# Minibinder design against YceD from Hylemonella gracilis

Target, the large ribosomal RNA subunit accumulation protein YceD: MNAYHPRHLDVAAFAGAGAVLERDDAQADFERVLAETDGRGADRAVHWRAEGERQEDASGHARHWLHLRAETVLSLTCQRCLEPVDMPLAVERSFRFVSTEAQAEIEDEESQEDVLAISREFDLLALVEDELLMELPLAPTHENCPSQPSFTVADADFKEIAEDKPNPFAALAALRPGKGGKG

Starting binder, 66 residues in three helices: MIFLVFIFLRRIFRFYPRMSPRIRKKLEEKVEELIEKYPDDPEKLEAALRKLLRSVLKEIYRERGR

This is the structural model for those sequences.
């Protein structure tokens, strides 16, 4: 079934074995994702697949890979009418793991690849959740909004808020008194 | 442009529990720099912010991997 524990994954063993983990987990198991949906669709599936791969480079050094795919449909908030809208998400990314954190930092900066440090206790489910959050659409909207009364009120409030200029960095400015003070 | 930054900040808050104070400070300073760098180019700003968040995520994994 699963000889590998996705929250405590030995990445080198997983890649070395060419192993595969593929599961359907409920969106409710991903608390940060569920916060984006305000709890809607909590029982919808997140389908994900992780495949380990070991390669040898031209120098004979092992390269450890994790290939991740994840799919789900999130009930997000339409930025036009503020009613729910179903937005499909799909992730497909590969991560290369190297021996040390210092090496990972160097190689990540020098290549187009996503390079991480090897771990025996890697939290793959956190990676799935992080990658889904990274793929969230910037401004989800319906193609045709389902209600006009919410649209009218929401658009007026939305425009007023935007034109009223809440500083989206108010929290950052408050945490960073460098704008005139010493912290 | 303002909506882009607000949405990005909301997304960032989902990663804050995973960030050390060092990473949070670095991220916040870098976001301010990117907004100043791309005041009239929302496409470049979005791409830069996504790249920044990706880099921050990798730093999270590096710190936790120790």
């Amino acid at each position: 079934m699963n000889a590998y524990h996705p929250r405590h994954l030995d990445v080198a063993a997983f890649a070395g074995a060419g192993a595969v983990l593929e599961r359907d987990d409920a969106q409710a198991d991903f608390e940060r994702v569920l916060a984006e949906t305000d709890g809607r669709g909590a029982d919808r599936a997140v389908h994900w697949r992780a495949e380990g791969e070991r390669q040898e480079d031209a120098s004979g050094h092992a390269r450890h890979w994790l290939h991740l795919r994840a799919e789900t449909v999130l009930s997000l908030t339409c930025q036009r009418c503020l009613e729910p809208v179903d937005m499909p998400l799909a992730v497909e990314r590969s991560f290369r793991f190297v021996s040390t954190e210092a090496q990972a930092e160097i190689e990540d900066e020098e290549s187009q690849e996503d390079v991480l440090a090897i771990s025996r206790e890697f939290d793959l489910l956190a990676l799935v959740e992080d990658e889904l959050l990274m793929e969230l659409p910037l401004a989800p909207t319906h193609e045709n909004c389902p209600s006009q009364p919410s649209f009218t009120v929401a658009d007026a409030d939305f425009k007023e808020i935007a034109e009223d200029k809440p500083n989206p960095f108010a929290a950052l400015a408050a945490l960073r008194p460098g704008k005139g003070g010493k912290g | 442009m303002i909506f882009l930054v607000f949405i990005f900040l909301r997304r960032i808050f989902r990663f804050y529990p995973r960030m050390s104070p060092r990473i949070r400070k670095k991220l916040e300073e870098k976001v301010e720099e990117l907004i100043e760098k791309y005041p009239d180019d929302p496409e470049k700003l979005e791409a830069a912010l996504r790249k920044l968040l990706r880099s921050v995520l990798k730093e999270i994994y590096r710190e936790r991997g120790r």

The site centers on the target's helix around D130–E135 and the following loop, L136–A139. Nearby are helical R32 and E36, strands carrying R93 and D114–A117, loop residue Q79, and a C-terminal helix containing L172 and L175. All structures and binding effects here are computed rather than measured, and may be mistaken.

Each candidate is built from and compared with the reference, the best design so far, initially the starting binder. Substitutions always refer to binder residues.

## Binder helices 2 and 3

With Y61→A, computed binding goes down. The helix 3 tyrosine lies against target F122 and L127 and hydrogen-bonds to D130 and the L127 backbone. Alanine keeps no stable contact and the binder sits differently, suggesting that this position needs a side chain long enough to reach the target.

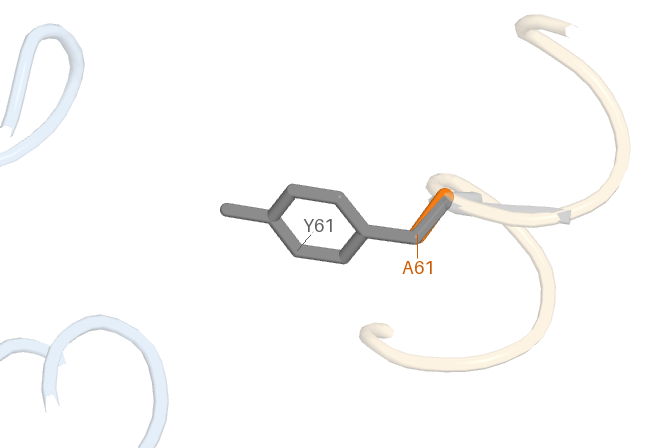
Y61→A, with the old binder overlaid on the new pose and no target residue near enough to draw; close-ups show old side chains in gray, new ones in orange and target residues in blue. Each close-up shows one of several predicted models, with close polar atoms joined by dashes; the text counts only contacts that most of the models share.

K25→M + R54→K is strongly disfavored by the calculation. Binder K25, in helix 2, has no lasting target contact, while R54, in helix 3, rests against target R93 and M134 and forms a salt bridge with E131. The candidate cannot be placed reliably, so its contacts are unknown. Lysine preserves the charge, hinting that arginine's shape matters, but either substitution could be responsible.

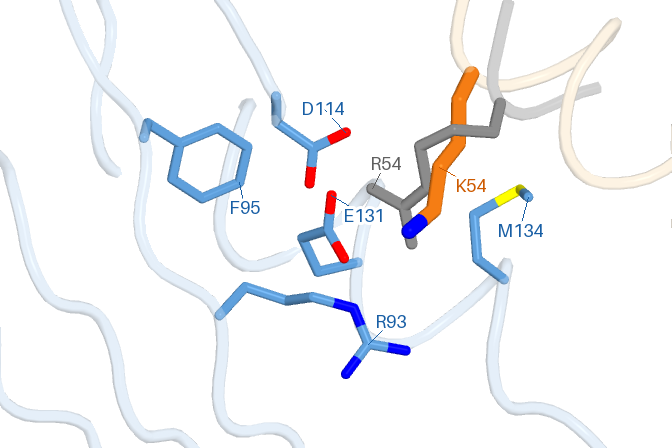
R54→K with target R93, F95, D114, E131 and M134.

## Helix 1 along the target's central helix and loop

I7→L + R14→A is predicted to strengthen binding. As the pose shifts, position 7 trades target L138 for Q79 and A139. Alanine at 14 keeps the backbone hydrogen bond to target R32 but gives up contacts with A35, E36 and L133. Binder R11 takes over the salt bridge to E36, which may make the arginine at 14 dispensable. The two effects cannot be separated, and both substitutions enter the reference.

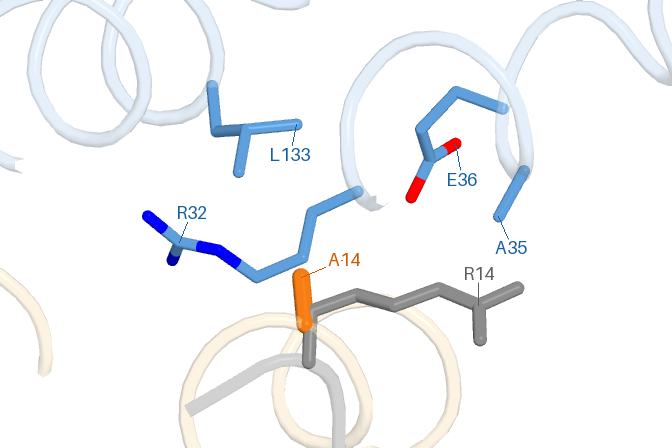
R14→A with target R32, A35, E36 and L133.

For I2→E + F15→K, computed binding drops sharply. Position 2 loses only a glancing contact with target R176. Binder F15 covers target D130, L133 and M134, whereas lysine lies against E36 and L133, and the binder's R11 salt bridge and A14 hydrogen bond disappear. Replacing an aromatic ring with a charge over this largely nonpolar patch is the likelier cause.

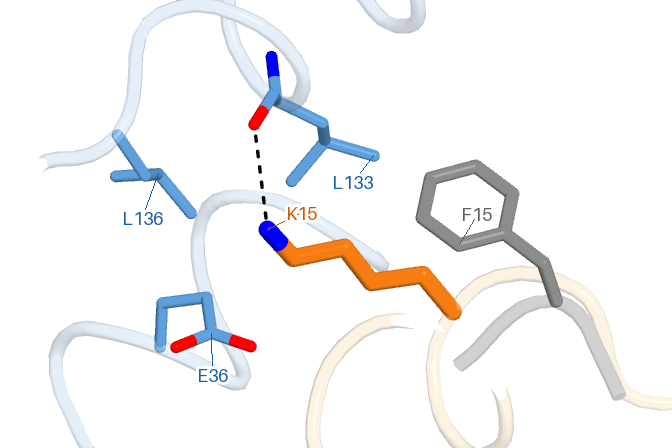
F15→K with target E36, L133 and L136, the old binder overlaid on the new pose.

## Helix 2 and the arginines of helices 1 and 3

E28→I leaves computed binding about the same. This helix 2 position moves from target F169 to L172, L175 and R176, a mostly nonpolar surface suited to isoleucine. Binder E32 gains a salt bridge with R176 while binder R11 loses its bridge to E36, so gains and losses may cancel. The reference keeps E28.

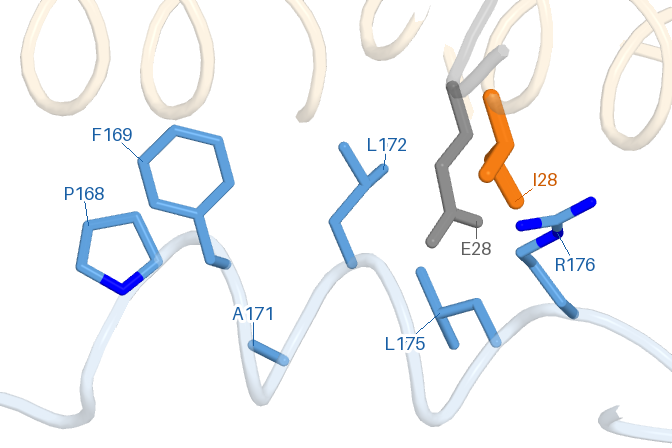
E28→I with target P168, F169, A171, L172, L175 and R176.

The calculation is similarly indifferent to E32→A + R50→V. Binder position 32 has no persistent contact in either form. In helix 3, valine exchanges arginine's hydrogen bond to the target L136 backbone for nonpolar contact with L138, apparently an even trade. Neither substitution is kept.

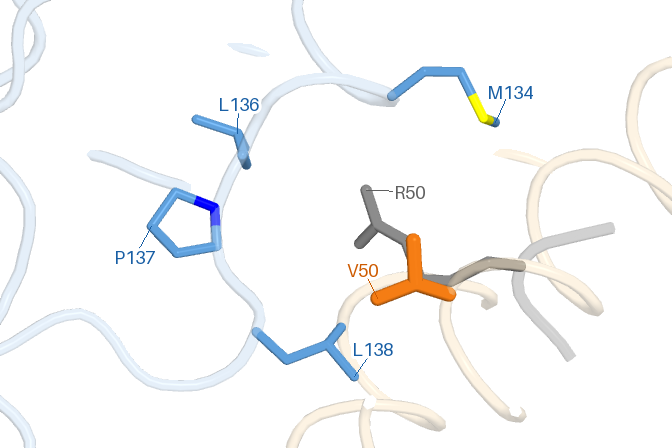
R50→V with target M134, L136, P137 and L138.

E28→K + R54→Y is predicted to weaken binding greatly. Position 28 reverses its charge and leaves target F169. Tyrosine at 54 still meets target R93 and M134 but cannot form the salt bridge to E131. That loss may matter, although the charge reversal could also contribute.

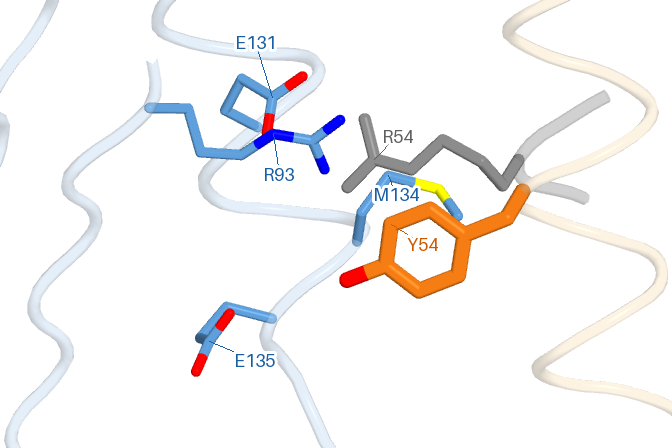
R54→Y with target R93, E131, M134 and E135.

With R11→L + E32→M, computed binding hardly changes. Binder R11 pairs with target E36 and hydrogen-bonds to the backbone of L136 and P137, while leucine merely contacts L133. However, binder R10 picks up E36, and the new methionine settles against target L172, L175 and R176. These gains may mask a cost at position 11. The reference stays as it is.

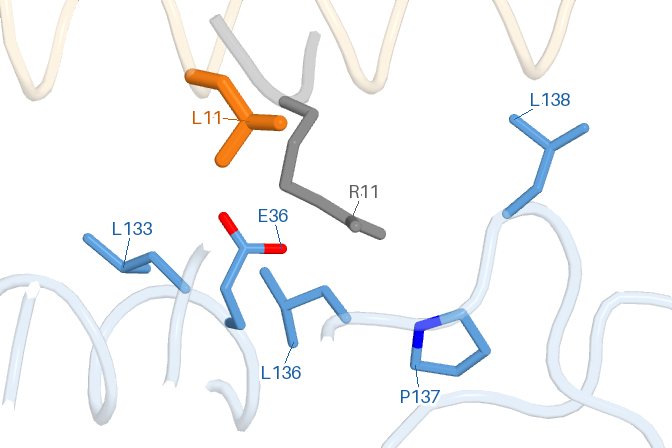
R11→L with target E36, L133, L136, P137 and L138.

## Around target D130, E131 and E36

Computed binding falls steeply with R18→F + L57→A. Phenylalanine at 18 lies against target R32 but forfeits the salt bridge to D130. Alanine at 57, in helix 3, keeps target M134 and also loses D130, while binder F15 comes away from M134. Both substitutions withdraw contacts from the central helix, so either could explain the drop.

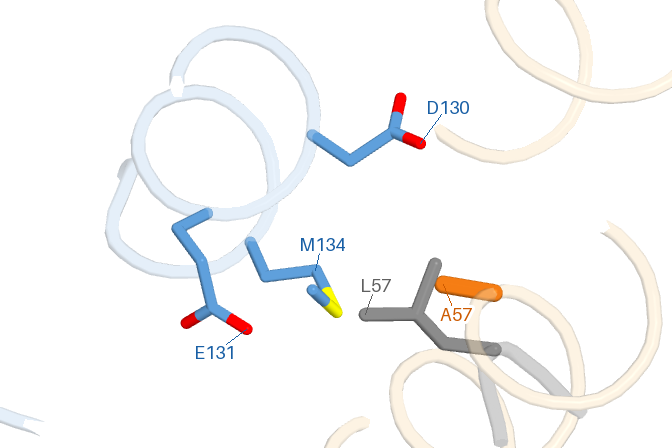
L57→A with target D130, E131 and M134.

On its own, R18→E is heavily disfavored by the calculation. Glutamate removes a positive charge near target R32, yet only grazes that residue and cannot pair with D130. Binder R64 takes up D130 in the shifted pose, but binder R11 loses E36 and R50 loses its bond to the L136 backbone. Together with the phenylalanine candidate, this suggests that pairing position 18 with D130 outweighs any repulsion from R32.

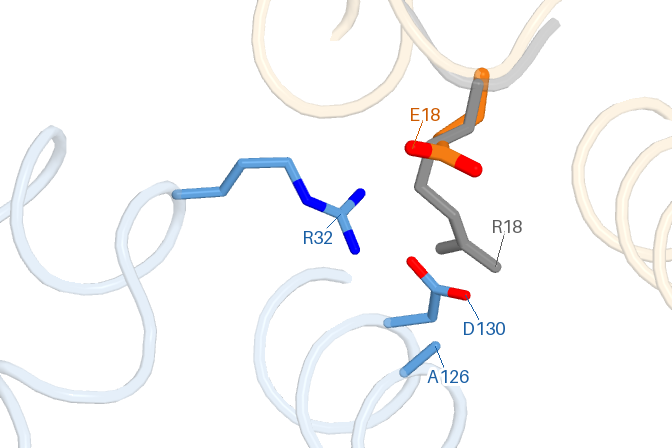
R18→E with target R32, A126 and D130.

R10→K + R11→Y is predicted to weaken binding. Position 10, previously just brushing target E160, takes over the E36 salt bridge. Tyrosine keeps contact with target L136 and L138 and a hydrogen bond to the L136 backbone, but loses the bond to P137. A poorer hold on the loop may be the cost, here without the added helix 2 contacts that accompanied leucine.

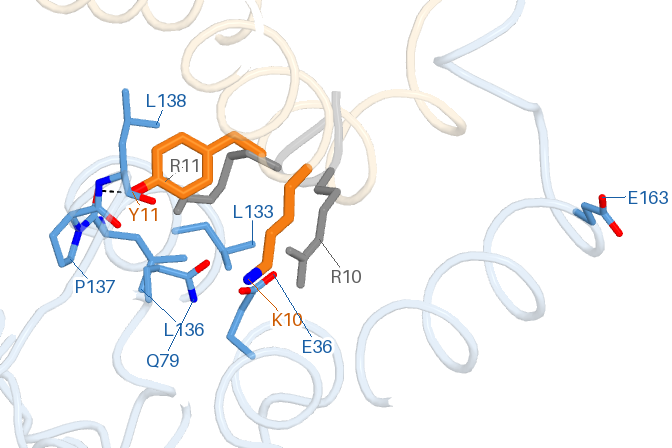
R10→K + R11→Y with target E36, Q79, L133, L136, P137, L138 and E163.

For R54→F + R64→M, computed binding goes far down. Position 64 gives up only a marginal contact with target I118. Phenylalanine at 54 retains M134 but loses R93 and E131, and binder K58 and R62 part from target D108 and E105. Lysine, tyrosine and phenylalanine at 54 all accompany large losses, which points to a need for arginine itself, though none is tested alone.

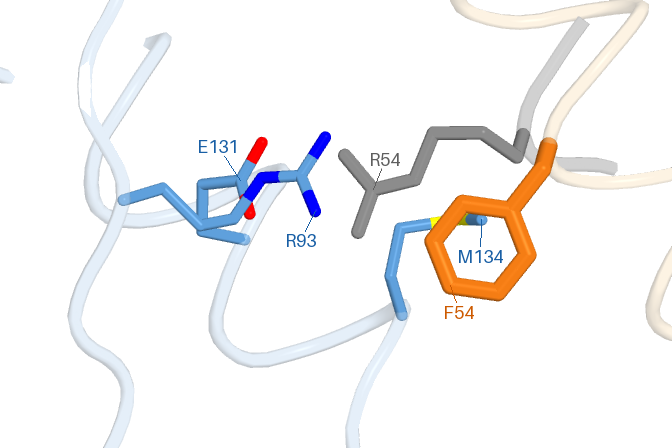
R54→F with target R93, E131 and M134.

## Helix 3 beside the target's strands

Y61→R raises computed binding. Tyrosine's contacts with target F122 and L127 give way to salt bridges with D114, D130 and E131, while contact with L116 remains. The pose shifts, and binder E28 gains a bridge to target R176 as K58 loses its bridge to D108. A long, positive side chain appears to suit this acidic cluster, which alanine cannot reach. R61 joins the reference.

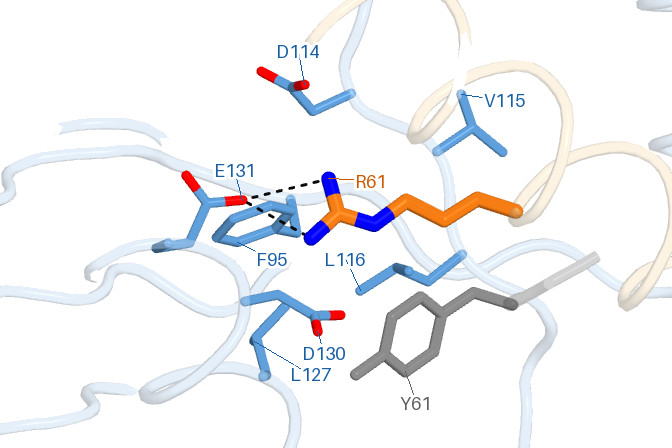
Y61→R with target F95, D114, V115, L116, L127, D130 and E131.

The calculation favors L9→Y + K58→D. Position 9, in helix 1, has no stable target contact before or after. Aspartate at 58 removes a positive charge near target R93, but loses a hydrogen bond to the Q112 backbone and sits near the like-charged D114. Elsewhere, binder F6 gains target L175 and E28 loses R176. These contacts do not clearly explain the gain. Both substitutions are carried forward.

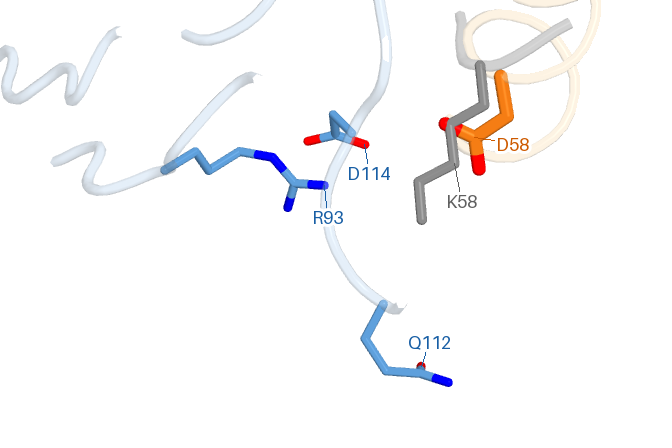
K58→D with target R93, Q112 and D114.

## Helix 1 and the target's loops

With R11→K, computed binding goes down. Lysine keeps the salt bridge to target E36 and the contacts with L136 and L138, but loses the hydrogen bonds to the backbone of L133, L136 and P137. Binder G65 also loses its backbone bond to target A117. Arginine's branched, donor-rich tip seems to offer more than charge, consistent with the tyrosine result and with possible compensation in the leucine candidate.

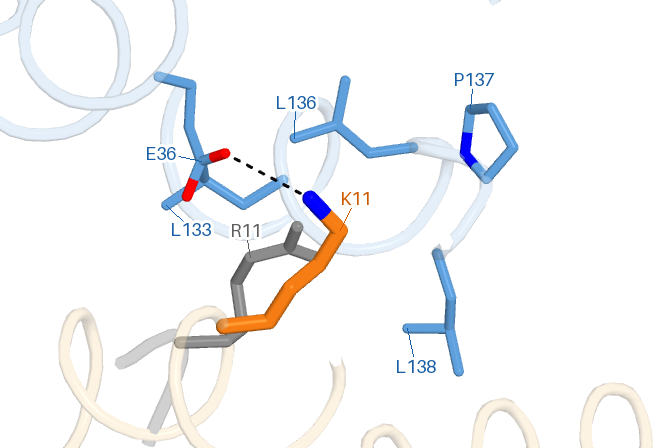
R11→K with target E36, L133, L136, P137 and L138.

F3→L + K44→R makes little difference to computed binding. Leucine only skims target Q79, where phenylalanine rests against it, and position 44 in helix 3 stays out of regular contact. The bond between binder G65 and target A117 is lost here too, so it seems dispensable. Neither substitution is adopted.

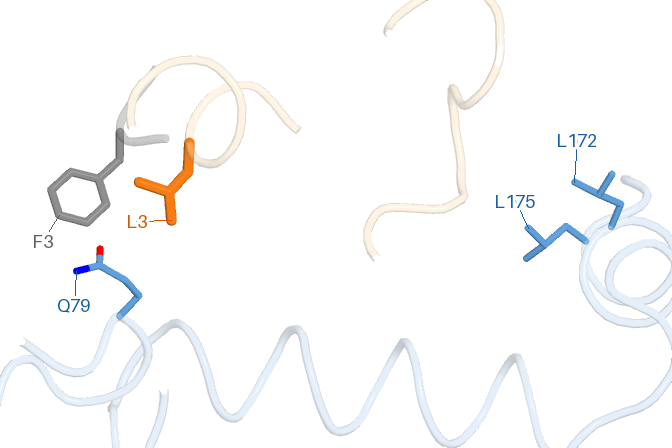
F3→L with target Q79, L172 and L175.

## What the target wants from a binder

The best design carries I7→L + L9→Y + R14→A + K58→D + Y61→R. Its interface is modelled with confidence, and it is predicted to bind far better than the starting binder.

Final sequence: MIFLVFLFYRRIFAFYPRMSPRIRKKLEEKVEELIEKYPDDPEKLEAALRKLLRSVLDEIRRERGR

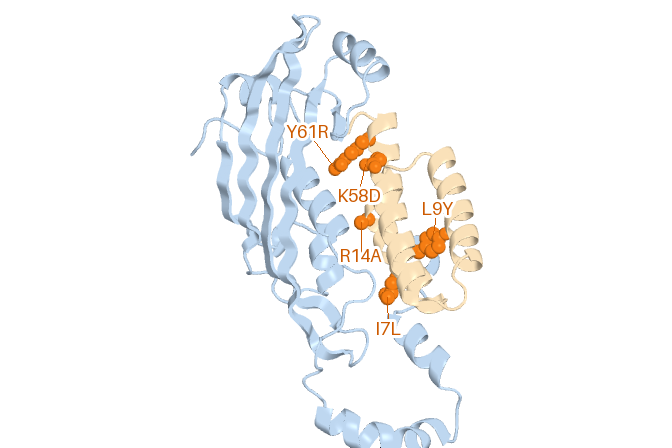
The final complex, with the target in pale blue, the binder in pale orange and side chains that differ from the start as orange spheres.

The predictions favor arginines facing the target's acidic residues. Binder R18 pairs with D130, R61 with D130 and E131, and R11 with E36 while also bonding to the backbone of L133, L136 and P137. Each is supported by a single substitution. Binder R54, paired with target E131, looks important too, on evidence from combined substitutions only.

Nonpolar side chains complete the modelled interface. Binder F15, L53 and L57 cover target M134, binder L4, F8 and L49 surround L138, and binder L7 meets Q79 and A139. Binder positions 3, 14, 32, 44 and 50 appear tolerant of the replacements tried, as does 28 of isoleucine.

The calculations argue against lysine at 11, glutamate at 18 and alanine at 61. Less directly, they disfavor replacing R54, putting a charge at 15 or shortening L57.